Researcher: A phenylalanine on an exposed helical face is the centrepiece of this site, on a tetratricopeptide repeat protein from unclassified Candidatus Omnitrophota.

The target sequence, possibly a single domain, is: MTREETRDFEILFFERLVKENPNYIDALILLAEVYTKNGLYEKGLQIDKRLAKLKTEDPIVHYNLACSFALVGEKDEAIVALKKAIEFGYTDFEHLKQDQDFKALRDDPRFQSLLLGKLRKSPRRN

The starting nanobody is: DVQLVESGGGLVNPGGSLRLSCAASGRTPRNYLMGWFRQAPGKEREFVVAILSIGGRYDAVSLEGRFTISRDNAKNTVYLQINSLRPEDTAVYYCASRGFTFTPPRGVEFGPDYWGQGTLVTVSS

A model of the two together, with the target as the first chain:
């Protein structure tokens, strides 16, 4: 099979699975990943929005939504989603700092403030 | 590596039924999507039925109710049952499998796609 046929196969599997199981969280996660790894960022964003409606307080879901907003160039929405992820308990700021999905936000002062504020919470004085 | 071997194809009359088998050998991942596709002459390969396995939970989706999928975990084999066969069901039927691992926070790491060699189903007209 050619590369294009392989991509169509992956998408076909998971699109059908999600069509028949529209609220299946793990299937939605799989479809979003297939879209995103194939550069279909707008379709991946649509799935991440659905996940955020189904799992409204899940920090990982909001983190991934922020990634998808960043990938399509929606900086304001990416920052809003990232703040929600932190509010709901996202704590891996080292991963956030290194995550290439936020490349377009690297020099955004709002993104830098989120990283800097959390890094300052490390106590040095007792 | 996984190897997939289909069997059970053959010539059948319209209205008949057929059960195809796909035996998997090698290391089977804990999480996988496994299913059946078909390709009629001159047509693109199309989805028929799949089973998603995550942590021992199985969810099946089919093109239509005439196609059902089942799994024998002890034999590492999935079955495609085709009922009410029609001439347009004539095709080579392929078993396919893909393993994956969830990698929070971002996503999923997919393993390679495995395909069988196919088994021919011919429905007489």
């Amino acid at each position: 099979m050619t590369r294009e046929e392989t991509r169509d196969f992956e998408i076909l599997f998971f699109e059908r699975l999600v069509k028949e199981n529209p609220n299946y969280i793990d299937a939605l996660i799989l479809l979003a990943e297939v879209y995103t790894k194939n550069g279909l960022y707008e379709k991946g964003l649509q799935i991440d929005k659905r996940l955020a409606k189904l799992k409204t307080e899940d920090p990982i879901v909001h983190y991934n939504l922020a990634c998808s907003f960043a990938l399509v160039g929606e900086k304001d929405e990416a920052i809003v989603a990232l703040k929600k992820a932190i509010e709901f308990g996202y704590t891996d700021f080292e991963h956030l700092k290194q995550d290439q999905d936020f490349k377009a936000l690297r020099d955004d002062p709002r993104f830098q403030s989120l990283l800097l504020g959390k890094l300052r919470k490390s106590p040095r004085r007792n | 590596d996984v190897q997939l071997v289909e069997s059970g194809g053959g010539l059948v009359n319209p209205g008949g039924s057929l059960r195809l088998s796909c035996a998997a050998s090698g290391r089977t991942p804990r999480n996988y999507l496994m299913g059946w596709f078909r390709q009629a002459p001159g047509k693109e390969r199309e989805f028929v039925v799949a089973i998603l396995s995550i942590g021992g939970r199985y969810d099946a989706v089919s093109l239509e109710g005439r196609f059902t999928i089942s799994r024998d975990n002890a034999k590492n084999t999935v079955y495609l049952q085709i009922n009410s066969l029609r001439p347009e069901d004539t095709a080579v039927y392929y078993c396919a499998s893909r393993g994956f691992t969830f990698t929070p926070p971002r996503g999923v790491e997919f393993g390679p796609d495995y395909w069988g060699q196919g088994t021919l189903v011919t429905v007489s007209s």

How do they meet?

Modeller: The structures are modelled, so every effect on binding is a prediction too. Numbering runs sequentially along each chain, without an antibody scheme. That phenylalanine, target Phe13, forms a hydrophobic patch with Phe9 and Phe14, covered by the binder's framework, CDR1 and CDR2. CDR3 reaches across target Leu30 toward Asn64 and Asp101.

Researcher: What does L52P do in CDR2?

Modeller: It is predicted to weaken binding severely. Binder Leu52 rests against target Leu17, Tyr24 and Leu30, whereas the proline design has no reliable placement. Proline has less reach and no backbone NH, so both packing and loop shape may suffer.

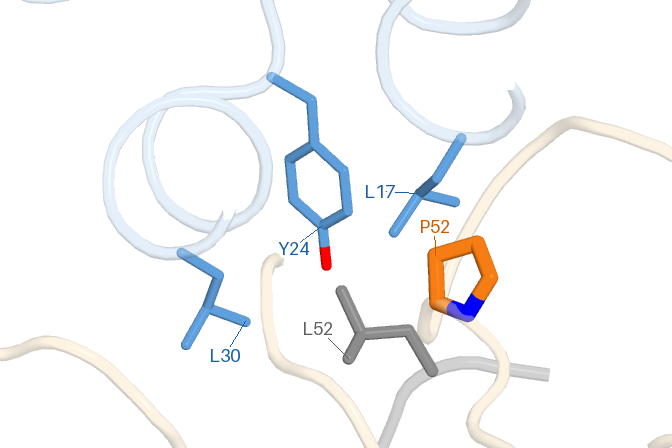
L52P near target Leu17, Tyr24 and Leu30, with the old side chain gray, the new one orange and target residues blue. Here and below, any dashes link polar atoms that lie close in one sampled model; the discussion ignores those that don't recur across predictions.

Researcher: And A50T/D113L, in CDR2 and CDR3?

Modeller: Predicted binding is essentially unchanged. Thr50 touches target Phe13 as alanine does. Leu113 removes a negative charge beside target Glu10 and trades contact with Phe9 for Thr6, while binder Phe37 loses Leu12 and Phe13. Gains and losses may cancel, and the starting design stays.

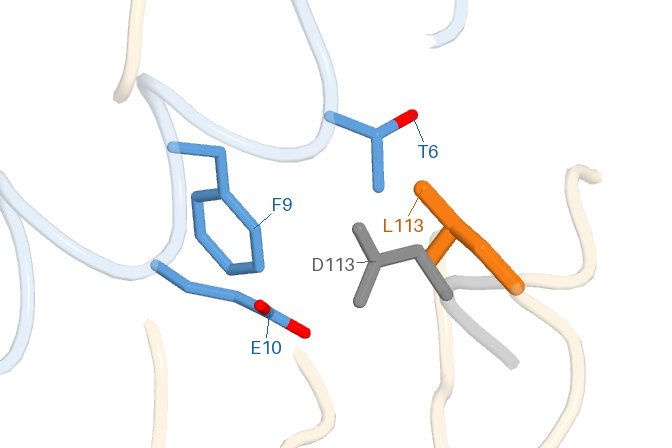
D113L with target Thr6, Phe9 and Glu10.

Researcher: What about A50M/L52T, both in CDR2?

Modeller: That design is predicted to bind far worse, with no dependable pose. Methionine might crowd target Phe13, or the smaller, polar threonine might cover Leu17, Tyr24 and Leu30 poorly. The effects cannot be separated.

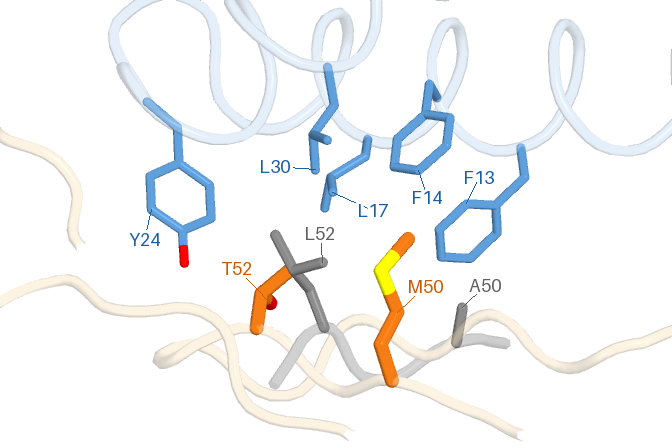
A50M/L52T with target Phe13, Phe14, Leu17, Tyr24 and Leu30.

Researcher: How does R98K in CDR3 fare?

Modeller: Predicted binding is improved, making this the running best. Lysine keeps arginine's salt bridge to target Glu10, though it lies near the like-charged Lys37. Elsewhere, binder Leu33 gains target Phe9 and Leu52 gains Phe13, while other contacts lapse. These shifts don't clearly explain the gain.

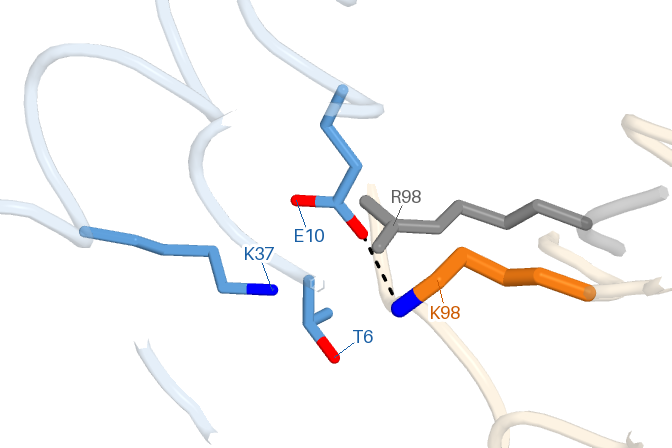
R98K with target Thr6, Glu10 and Lys37.

Researcher: With Lys98 in place, what does D113Y do?

Modeller: It is predicted to strengthen binding and is carried forward. Asp113 hydrogen-bonds to target Thr6 but puts a negative charge near Glu10. Tyrosine lies against Thr6 and Phe9 and hydrogen-bonds to Glu10. Since the leucine design also removes the charge without benefit, the ring or new bond probably contributes.

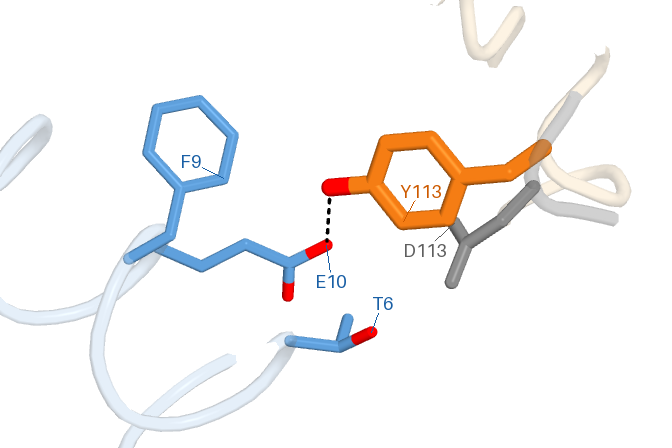
D113Y with target Thr6, Phe9 and Glu10.

Researcher: And T103S/P104G, in the middle of CDR3?

Modeller: The pair is predicted to improve binding and joins the running best. Position 103 makes no lasting target contact, and 104 only grazes target Ile60, before and after. Nearby, however, binder Pro105 gains a backbone hydrogen bond to target Tyr90, and Arg106 a salt bridge to Glu33. A more flexible loop may settle better, though neither change can be credited alone.

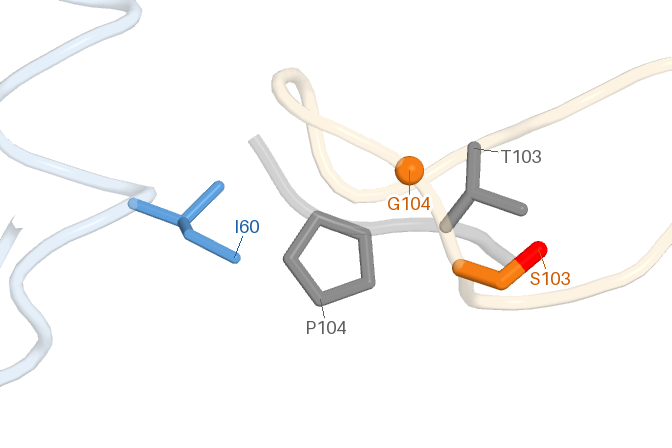
T103S/P104G with target Ile60.

Researcher: What happens on reverting with K98R?

Modeller: Predicted binding holds steady, so Lys98 stays. Either residue forms the salt bridge to target Glu10. Lysine's earlier advantage is therefore uncertain, or depends on the surrounding sequence.

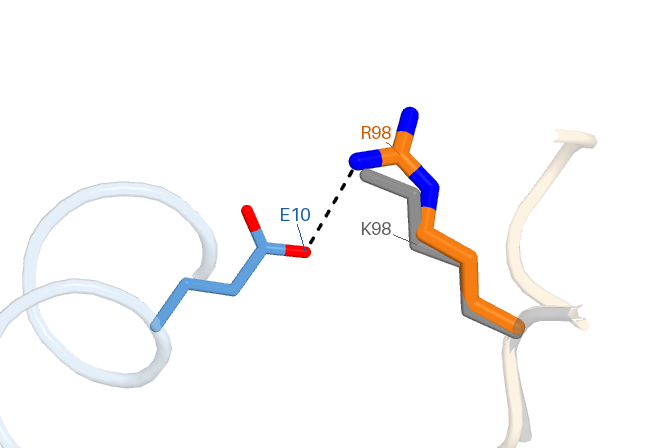
K98R with target Glu10.

Researcher: And P105K in CDR3?

Modeller: It is predicted to bind about as well and is not adopted. Lysine keeps proline's contact with target His95 and exchanges the backbone bond to Tyr90 for a salt bridge to Asp92, apparently an even trade.

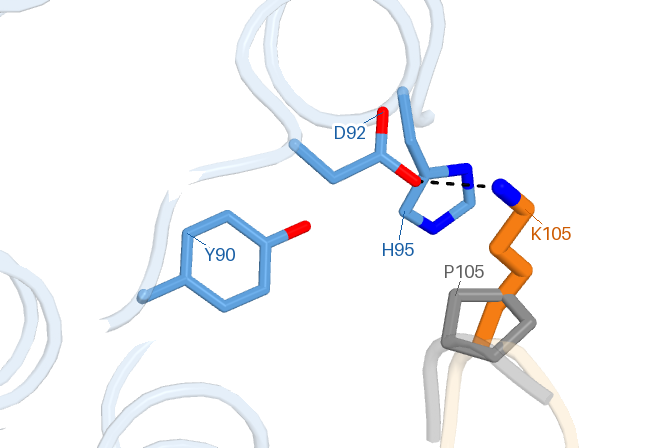
P105K with target Tyr90, Asp92 and His95.

Researcher: What does F100L do in the same loop?

Modeller: Predicted binding is about the same, and Phe100 remains. Both side chains touch target Leu30, suggesting that a hydrophobic group serves here without being aromatic.

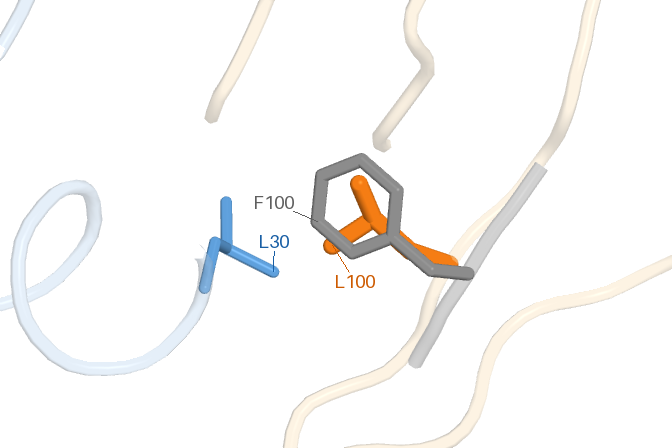
F100L with target Leu30.

Researcher: How about R106K, also in CDR3?

Modeller: This leaves predicted binding effectively unchanged, so Arg106 stays. Arginine forms salt bridges with target Glu33 and Asp101, lysine with Asp99 and Asp101, and both keep a backbone hydrogen bond to Asn64. This acidic area seems to accept either positive side chain.

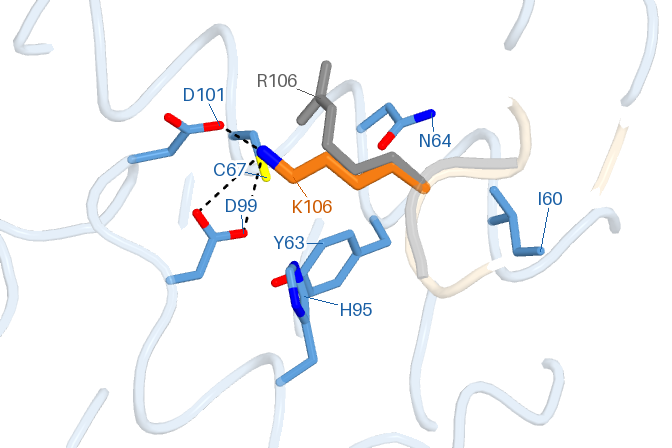
R106K with target Tyr63, Asn64, Asp99 and Asp101.

Researcher: And enlarging a CDR3 ring with F102W?

Modeller: The design is predicted to bind similarly and is not kept. Tryptophan covers target Asp26, Ile29 and Leu30 just as phenylalanine does, so the larger ring finds no new partner.

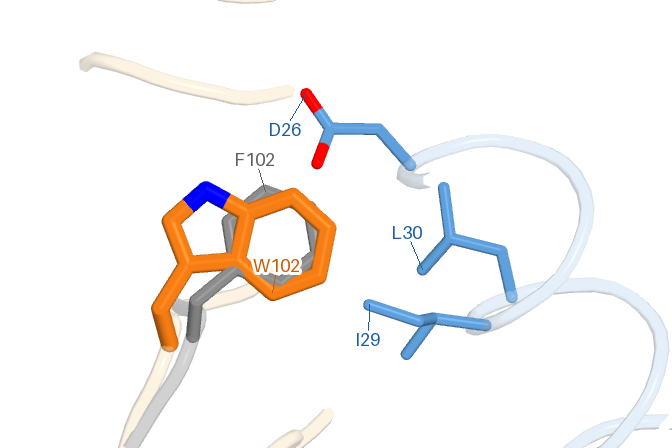
F102W with target Asp26, Ile29 and Leu30.

Researcher: What comes of D59G/Y113F, in CDR2 and CDR3?

Modeller: Predicted binding is sharply reduced. Phe113 still touches target Thr6 and Glu10 but lacks the hydroxyl that bonds to Glu10. Gly59 gives up most of aspartate's contact with target Leu17, and binder Arg57 leaves Tyr24. The lost bond, a looser CDR2 or both could be responsible.

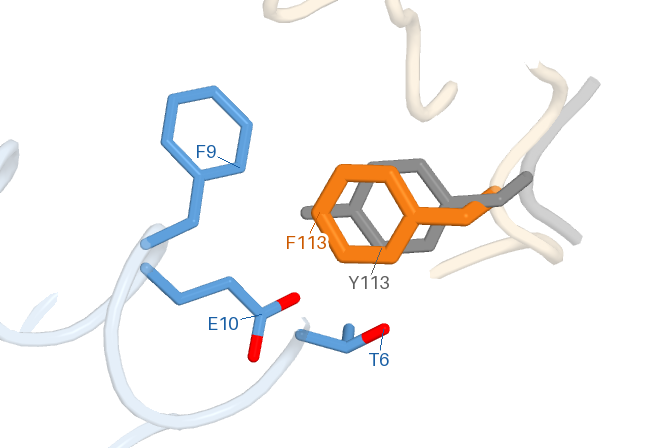
Y113F with target Thr6, Phe9 and Glu10.

Researcher: And I54V in CDR2?

Modeller: Predicted binding hardly moves, and Ile54 stays. Valine keeps the contact with target Asp26, so isoleucine's extra carbon seems dispensable.

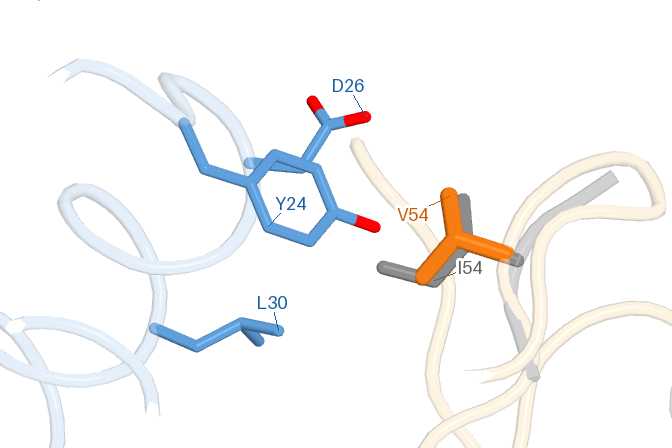
I54V with target Tyr24, Asp26 and Leu30.

Researcher: What about I54Y/R106Y?

Modeller: It is predicted to impair binding greatly. Tyr54 still meets target Asp26. Tyr106 lies among target Ile60, Tyr63, Tyr90 and His95 and hydrogen-bonds to Tyr90, but arginine's salt bridges and backbone bond to Asn64 disappear. Binder Phe102 also leaves target Asp26 and Ile29. Aromatic packing may be a poor substitute for charge, although the bulkier Tyr54 could share the blame.

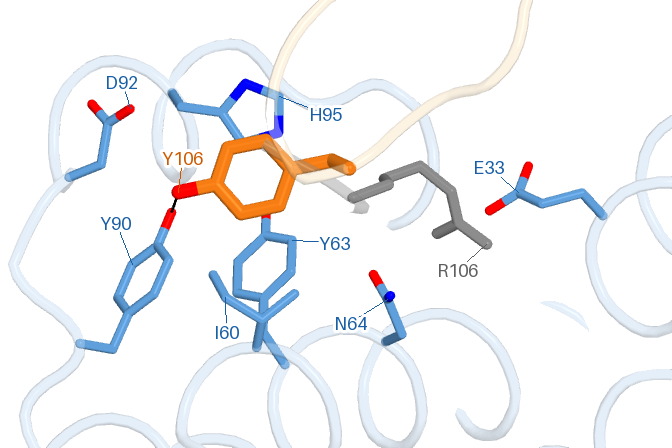
R106Y with target Glu33, Tyr63, Asn64 and Tyr90.

Researcher: How does R57P in CDR2 fare?

Modeller: Predicted binding is much the same, so Arg57 remains. Proline gives up arginine's hydrogen bond to target Asn21 and its contact with Tyr24. Binder Asp59 gains a hydrogen bond to Tyr24, which may compensate.

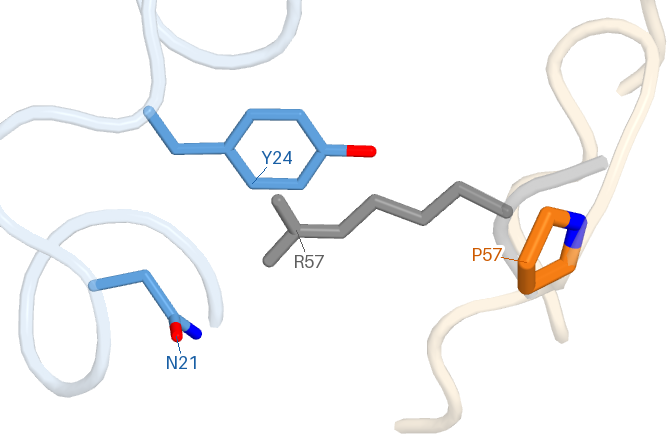
R57P with target Asn21 and Tyr24.

Researcher: And A50P, at the start of that loop?

Modeller: It is predicted to bind much worse. Ala50 nestles against target Phe9 and Phe13. With proline the pose shifts, and position 50 meets Phe13, Arg16 and Leu17, while binder Leu33 and Phe47 also lose Phe9. Proline may distort the strand that holds this surface against the aromatic patch.

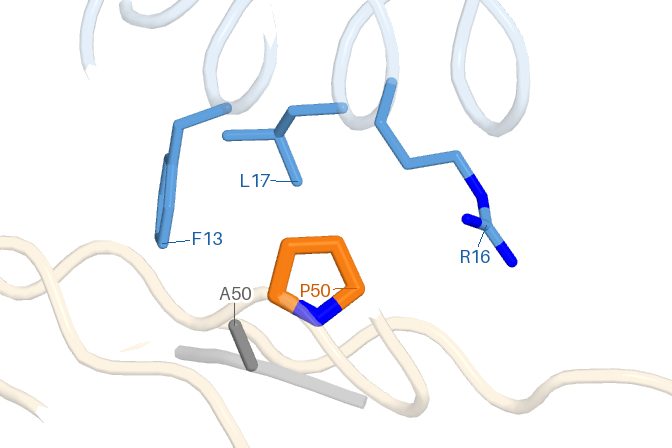
A50P with target Phe13, Arg16 and Leu17, the old binder overlaid on the new pose.

Researcher: What does F100N/R106L do in CDR3?

Modeller: The pair is predicted to weaken binding substantially. Polar Asn100 loses phenylalanine's contact with target Leu30. Leu106 abandons Glu33, Asn64 and Asp101 and sits by Asp26 instead. Either the lost hydrophobic cover or the lost charge could account for this.

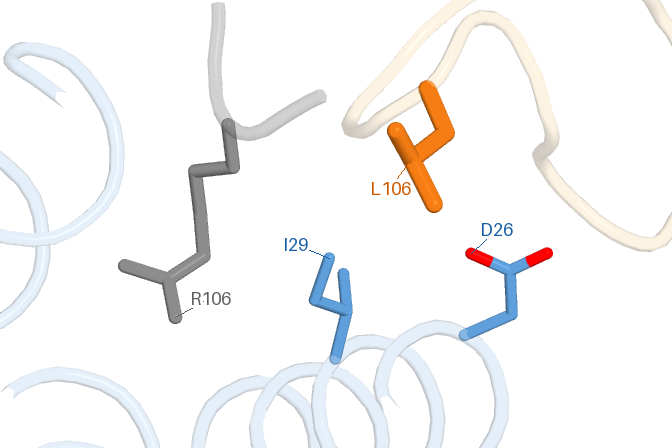
R106L with target Asp26 and Ile29, the old binder overlaid on the new pose.

Researcher: And L52I?

Modeller: Predicted binding shows no real difference, and Leu52 stays. Isoleucine keeps target Phe13 and Phe14 but loses Leu30. Set beside the proline and threonine designs, this suggests that a sizeable hydrophobic side chain suits the position.

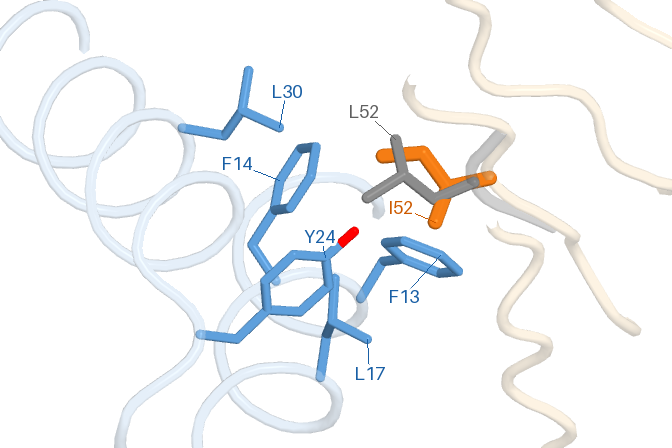
L52I with target Phe13, Phe14 and Leu30.

Researcher: Which design comes out best overall?

Modeller: The one carrying R98K/T103S/P104G/D113Y, all in CDR3. It is predicted to bind far better than the start, with a confidently modelled interface.

Its sequence is: DVQLVESGGGLVNPGGSLRLSCAASGRTPRNYLMGWFRQAPGKEREFVVAILSIGGRYDAVSLEGRFTISRDNAKNTVYLQINSLRPEDTAVYYCASKGFTFSGPRGVEFGPYYWGQGTLVTVSS

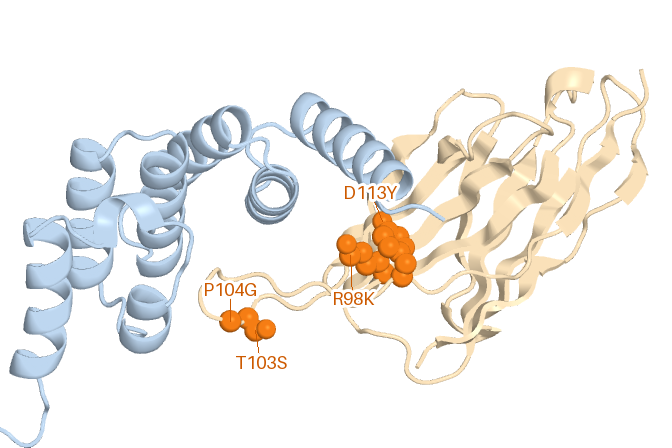
The final complex, with the target pale blue, the binder pale orange and side chains that differ from the start as orange spheres.

Researcher: So what does this target want from a binder?

Modeller: The predictions favor hydrophobic cover with well-placed polar partners around it. Binder Leu33, Phe37, Phe47, a small residue at 50 and leucine or isoleucine at 52 cover the patch around target Phe9, Phe13 and Phe14. Hydrophobic side chains at 100, 102, 108 and 110 surround target Leu30.

For target Glu10, they favor a positive residue at binder 98 and tyrosine over aspartate at 113. Arginine or lysine at 106 suits the acidic area around target Asp101, with Ser103 and Gly104 together just before it. Positions 57 and 105 look more forgiving.

The predictions argue against proline at 50 or 52. Losing the charge at 106, the hydroxyl at 113 or the hydrophobic group at 100 also looks risky, as do Met50, Thr52, Tyr54 and Gly59, though each of these appears only alongside another change.